# Designing a minibinder for a Prevotella DUF4286 protein

The target is a DUF4286 domain-containing protein from unclassified Prevotella.

Target sequence: MILLNTSFHLDSVLRDEFLSWINDVYKPAISSSGNFSDFLFARILEEVGQGVDAYCFQCRSASESDAKDWRDNAGVKLMSSFARRFPERVVYFTTLMEIL

Starting binder: SREKETAKDFIRQAEAFLKEALPAMRAGRASPAREAAMKTVLAGLKEVYAKYGIDPDVLPSPEELEEVLRVLAEAREELEKRQ

Co-folded model of the target and the binder:
Amino acid sequence: MILLNTSFHLDSVLRDEFLSWINDVYKPAISSSGNFSDFLFARILEEVGQGVDAYCFQCRSASESDAKDWRDNAGVKLMSSFARRFPERVVYFTTLMEIL
Amino acid sequence: SREKETAKDFIRQAEAFLKEALPAMRAGRASPAREAAMKTVLAGLKEVYAKYGIDPDVLPSPEELEEVLRVLAEAREELEKRQ
């Protein structure tokens, strides 16, 4: 089982815009792909920098190739489209992990 | 083999992330969000750096970032040789 994990670091003033994008754009898109389950979206409580909020969006896939395909195609297009609206103020990083 | 593929994939993603960060670092315009994310990525590379003798505990200057990118490229090559 594969864990697809995306971390987000953003200017704290963008919280509401980011939460709206997660709920209205990103989560519906990845959910409708049919290749992922067990969605988790959380704010990271550890302080990571002044004026910076950090978030984690996770989900599971039975297929490493499906997870990579999402990350490298639809996922990166959605992420980059949002991040370009706020240059340097929204930063993301995606990690694939094996669930043991 | 999965462990090697996962490590190679992580190194490739981290390299791409750091290369995107370099222009802002060079210009002295790296945002707090960028710096926090870089710290997270470099912390995740700590195990890889231990293999190659690099310490990622300090936020790199632009010059150190270029060195990290060179080390990451070398690490990726070594992993590919083992396939």

Every structure and outcome here is a computed prediction, and none rests on a measurement.

## Two helices against the target's strands

What happens when the binder takes Phe17 to Ala, Ser31 to Val, Ala33 to Leu and Ala37 to Val? This step comes out far behind in the prediction, so the starting design remains the baseline. The original residues touch target His9, Leu10, Glu88, Val91 and Phe93, but the variant cannot be placed reliably. Lost aromatic packing and crowding are both possible causes.

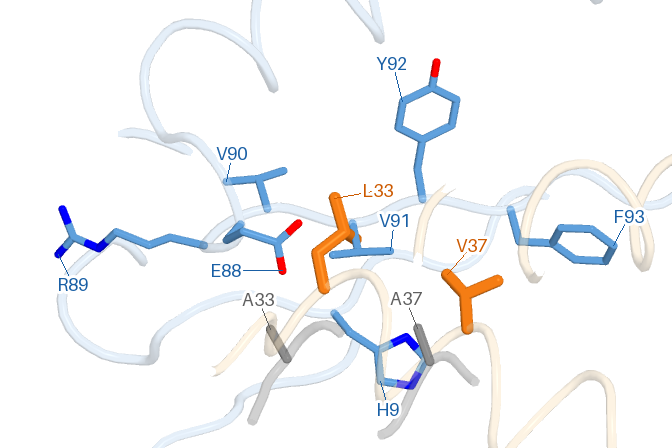
Ala33 to Leu and Ala37 to Val are overlaid on the earlier pose, with old side chains gray, new ones orange, and target residues, including His9 and Val91, blue. In every panel, a dashed line is a polar contact in that particular model; the text goes by what most predictions agree on, which may be fewer bonds.

How do Arg2 to His, Ala14 to Ile, Ala24 to Glu and Ala36 to Ser fare? They are predicted to weaken binding greatly and are dropped. In the baseline, binder Arg2 forms salt bridges with target Glu64 and Glu98, while Ala36 rests against target His9 and Val48. Mostly neutral histidine would replace arginine's charge poorly, though no dependable model of the complex is available to check this.

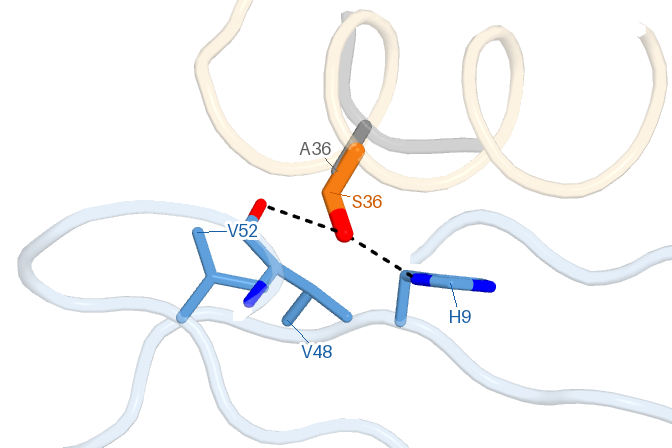
Ala36 to Ser is shown beside target His9, Val48 and Val52.

## Around target Glu88 and Val91

What follows from Thr6 to Leu, Ala7 to Leu, Arg34 to Tyr and Thr40 to His? Predicted binding falls sharply, and the baseline stands. On helix 2, binder Arg34 originally pairs with target Glu88, and Thr40 hydrogen-bonds to target His9. Both polar interactions may suffer, but the variant's position is uncertain.

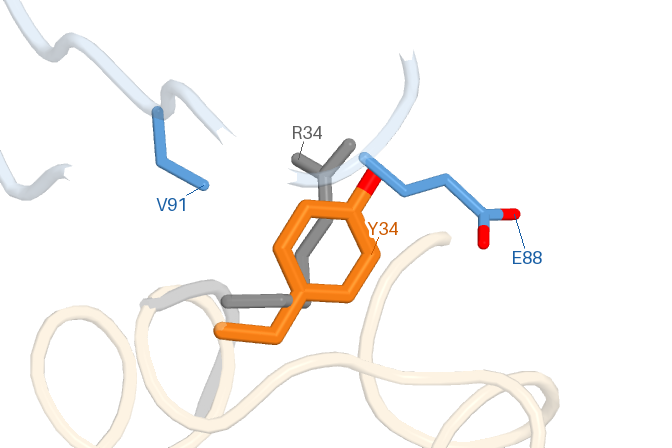
Arg34 to Tyr appears with target Glu88 and Val91.

What about Ala14 to Lys with Arg34 to Asn? The pair lands far behind in the prediction and is discarded, with no reliable placement on the target. Asparagine lacks the reach and charge that binder Arg34 offers target Glu88. Lysine also puts a long, charged side chain where Ala14 only grazes target Phe93, so either substitution could be responsible.

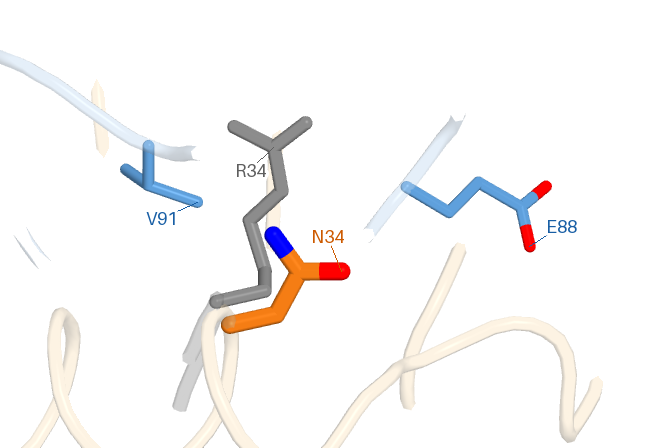
Arg34 to Asn is drawn near target Glu88 and Val91.

What does Arg34 to Tyr do alone? It is predicted to weaken binding severely, so arginine stays. Binder Arg34 both forms a salt bridge with target Glu88 and lies against Val91, whereas the tyrosine variant finds no convincing pose. This site probably needs a positive tip on a flexible stem, which a rigid, neutral ring cannot supply.

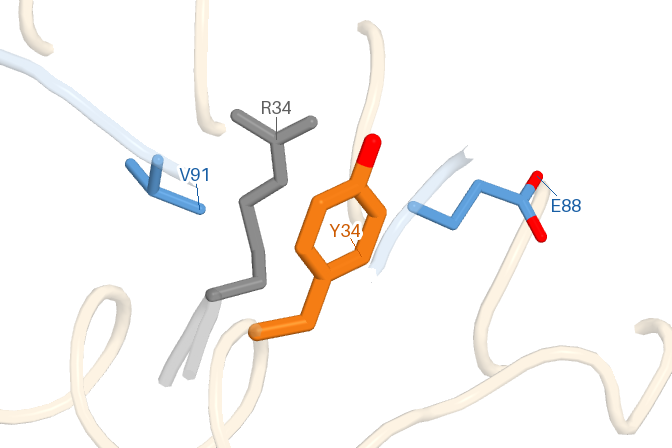
Target Glu88 and Val91 accompany the substitution of Arg34 to Tyr.

How does helix 1 respond to Phe17 to Leu? The variant comes out behind in the prediction and is set aside. Binder Phe17 spans target Val91 and Phe93, but leucine reaches only Phe93, and a backbone hydrogen bond from binder Ser31 to target Glu88 disappears. Hydrophobic character alone seems insufficient without the ring's breadth.

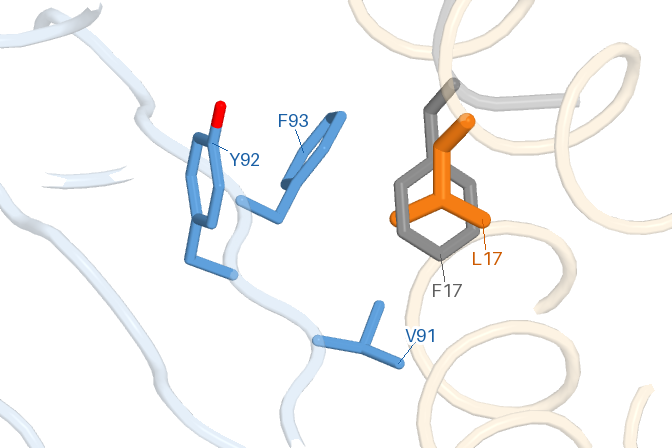
Phe17 to Leu is shown with target Val91, Tyr92 and Phe93.

## Across target His9 and Phe93

What is the effect of Thr40 to Tyr with Ala43 to Ser? This step is predicted to strengthen binding and becomes the baseline. Binder position 40 trades its hydrogen bond with target His9 for packing against both Ser7 and His9, and binder Arg34 adds packing with target Glu88. Position 43 makes no lasting contact before or after, so the broad tyrosine ring is the likelier contributor, although it is not tested alone.

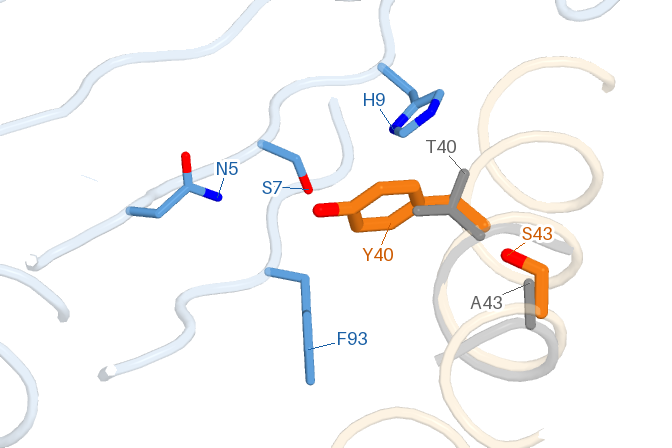
Thr40 to Tyr and Ala43 to Ser appear with target Asn5, Ser7, His9 and Phe93.

Where does Gln13 to Asn leave the design? It trails the new baseline in the prediction and is not adopted. Binder Gln13 touches target Arg71 and Phe93, while asparagine keeps only Phe93. Being one methylene shorter, it probably cannot span the two.

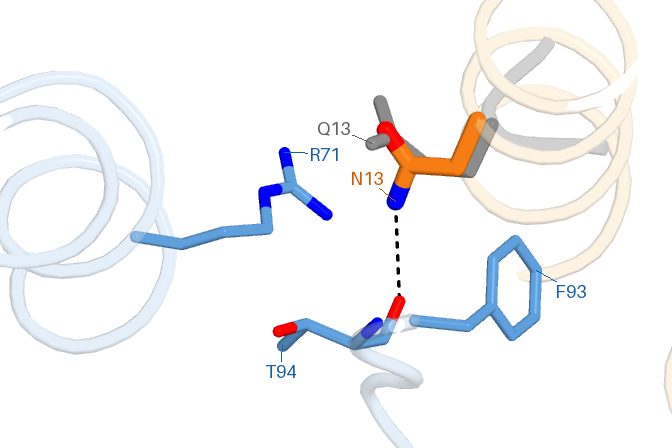
Gln13 to Asn is drawn beside target Arg71, Phe93 and Thr94.

What if Gln13 to Asn comes with Ala37 to Gly, Tyr49 to Met and Lys81 to Arg? The combination comes out ahead in the prediction, and all four enter the baseline. Binder Asn13 again touches only target Phe93, Gly37 merely brushes target His9 and Val91 where alanine packed, and positions 49 and 81 stay off the interface. Binder Phe17 gains contact with target Tyr92, while target Glu88 loses its bond to the backbone of binder Ser31 and its packing with Arg34. Glycine may let the helices settle differently, but no single substitution can be credited.

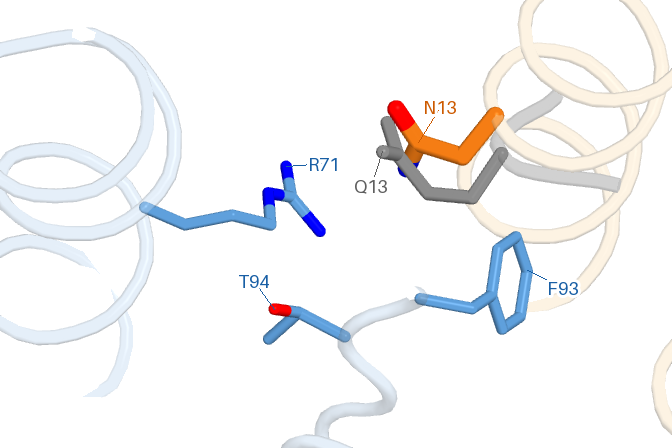
Target Arg71, Phe93 and Thr94 are shown around Gln13 to Asn.

How do Gly37 to Leu and Tyr40 to Thr compare with this baseline? They are predicted to weaken binding greatly, and neither is kept. The variant has no trustworthy pose. Threonine gives up the ring that covers target Ser7 and His9, and leucine may be too bulky for the space beside target His9 and Val91.

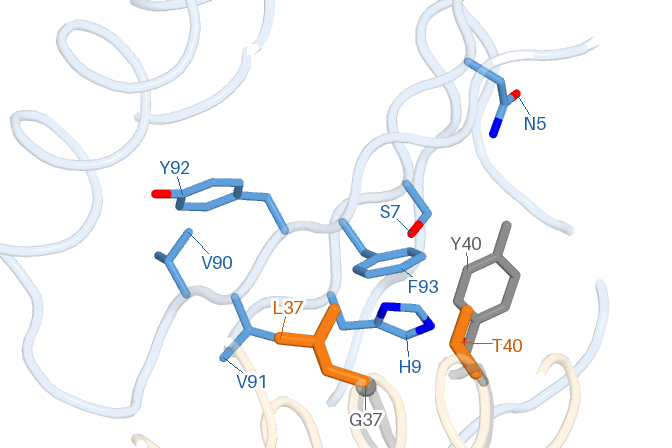
Gly37 to Leu and Tyr40 to Thr are overlaid on the earlier pose near target Ser7, His9 and Val91.

What comes of Ala36 to Leu with Tyr40 to Ala? The prediction puts this step far behind, leaving the baseline unchanged. Binder position 36 moves from target His9 and Val48 to Gly49 and Val52. Binder Ala40 loses target Ser7 and only skims His9 and Glu47. Both substitutions withdraw packing from target His9, which plausibly explains the loss.

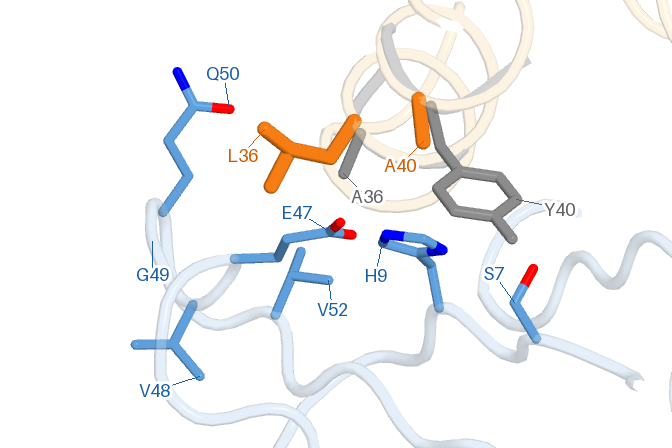
Ala36 to Leu and Tyr40 to Ala appear among target residues including Ser7, His9, Val48 and Val52.

And Ala33 to Pro with Tyr40 to Glu? Predicted binding is much weaker, so both are rejected. In the baseline, binder Ala33 nestles against target Leu10 and Arg89, but the variant's contacts cannot be established. Proline may disturb the start of helix 2, and glutamate puts a charge where a ring lay against target Ser7 and His9.

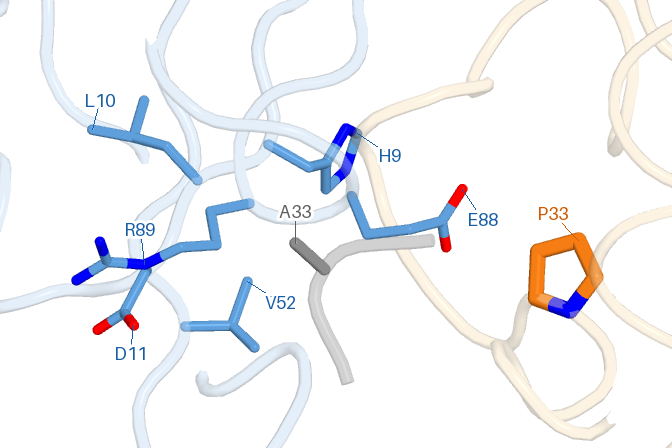
Ala33 to Pro is overlaid on the earlier pose beside target residues including Leu10 and Arg89.

## The binder's outlying loop and contact helices

Does Pro60 to Ser, in a binder loop, make a difference? It is predicted to strengthen binding and joins the baseline. Neither residue has a steady contact with the target, although binder Ser31 regains its backbone hydrogen bond to target Glu88. A more flexible loop might help the helices seat themselves, but the contacts give no direct explanation.

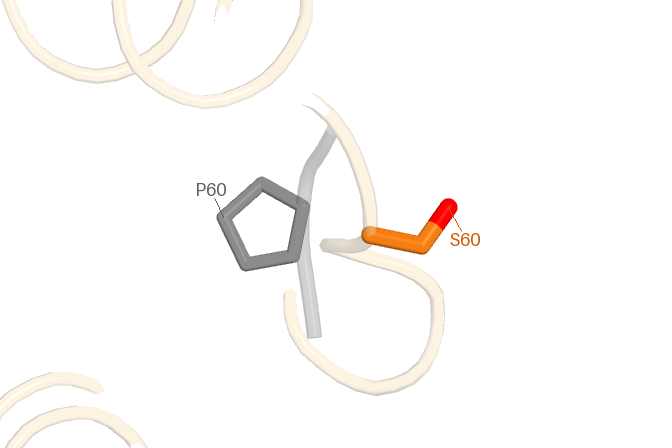
Pro60 to Ser is shown with no target residue near enough to draw.

What does Phe17 to Val do? It falls far behind in the prediction, and phenylalanine is retained. The binder's ring covers target Val91, Tyr92 and Phe93, whereas valine touches just Phe93. Binder Tyr40 picks up target Phe93, but Ser31 loses its backbone bond to target Glu88. As with leucine, a smaller aliphatic side chain seems unable to cover this patch.

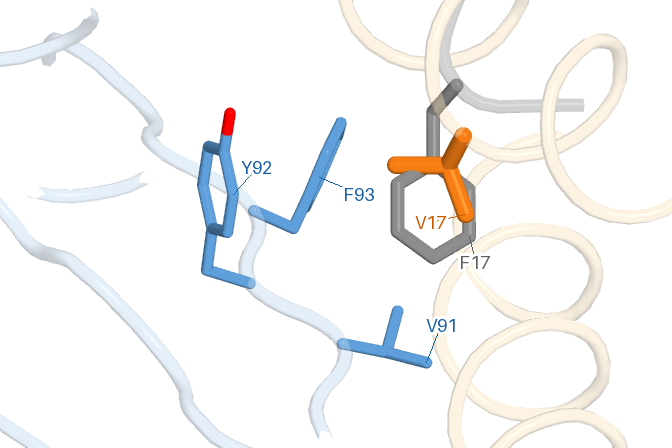
Phe17 to Val is drawn with target Val91, Tyr92 and Phe93.

How does the binder fare with Asp9 to Trp, Pro32 to His, Ala36 to Ser and Val41 to Phe? A large loss of binding is predicted, and the baseline holds. Tryptophan cannot keep binder Asp9's salt bridge with target Arg71, and enlarging Val41 may crowd target Phe93. With no credible pose for the variant, the cause remains open.

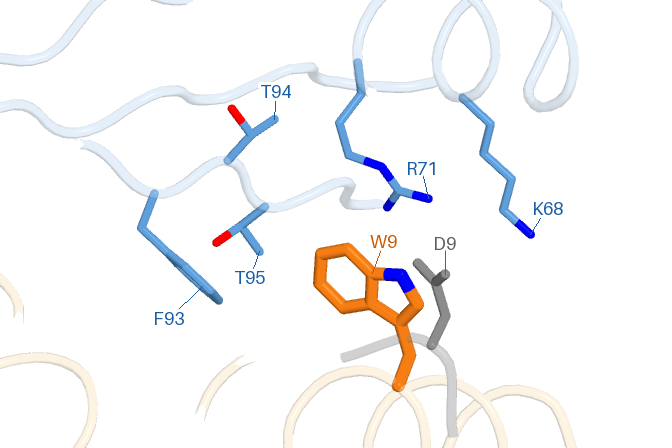
Asp9 to Trp is overlaid on the earlier pose near target Lys68, Arg71 and Phe93.

What results from Pro56 to Ile with Asp57 to Glu? The prediction is about level with the baseline, and the pair is not carried forward. These binder loop positions make no persistent target contact in either version. Binder Phe10 loses its packing with target Thr95, apparently at little cost.

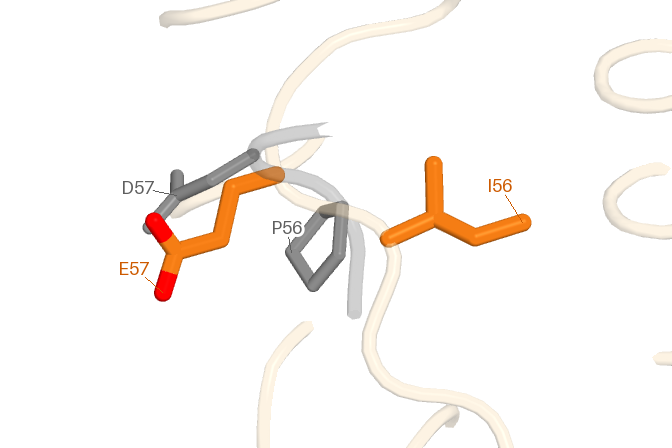
Pro56 to Ile and Asp57 to Glu appear with no target residue close enough to include.

What happens with Phe10 to Ala and Gly37 to Gln? The step comes out far behind in the prediction and is not kept. Binder Gln37 hydrogen-bonds to target Ser7, His9 and the Val91 backbone, and packs against His9, Val91, Tyr92 and Phe93. Binder position 10, however, loses its hold on target Phe93 and Thr95. The missing ring, the cost of burying a polar amide, or both may outweigh the new contacts.

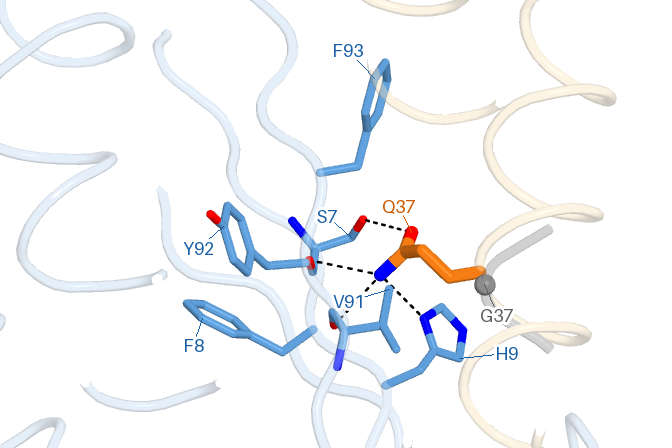
Gly37 to Gln is shown among target Ser7, Phe8, His9, Val91, Tyr92 and Phe93.

## The whole interface

The best design comes out far ahead of the start in the prediction. It carries Gln13 to Asn, Ala37 to Gly, Thr40 to Tyr, Ala43 to Ser, Tyr49 to Met, Pro60 to Ser and Lys81 to Arg.

Final binder: SREKETAKDFIRNAEAFLKEALPAMRAGRASPAREAGMKYVLSGLKEVMAKYGIDPDVLSSPEELEEVLRVLAEAREELERRQ

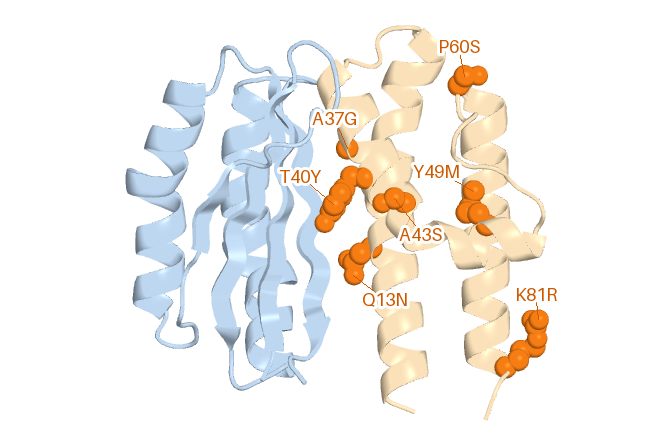
The final complex shows the target in pale blue and the binder in pale orange, with side chains that differ from the start as orange spheres.

The predictions favor a binder that lays aromatic rings across the target's strands. Binder Phe17, over target Val91, Tyr92 and Phe93, has the clearest support, since leucine and valine each do worse. Combined substitutions also point to Tyr40 over target Ser7 and His9, and Phe10 over target Phe93 and Thr95. Alongside these rings, the favored design keeps helix 2 compact with Ala33, Ala36 and Gly37.

Around this core, the predictions favor complementary charges, most clearly binder Arg34 against target Glu88. Binder Asp9 and Arg2 pair with target Arg71 and Glu98 respectively, though neither is tested alone. Away from the interface, serine is preferred to proline at binder position 60.

The changes to avoid, on these predictions, are shrinking the binder's interface rings, removing its salt-bridging charges, and adding bulk at positions 33, 36 and 37, even when a larger side chain offers new contacts.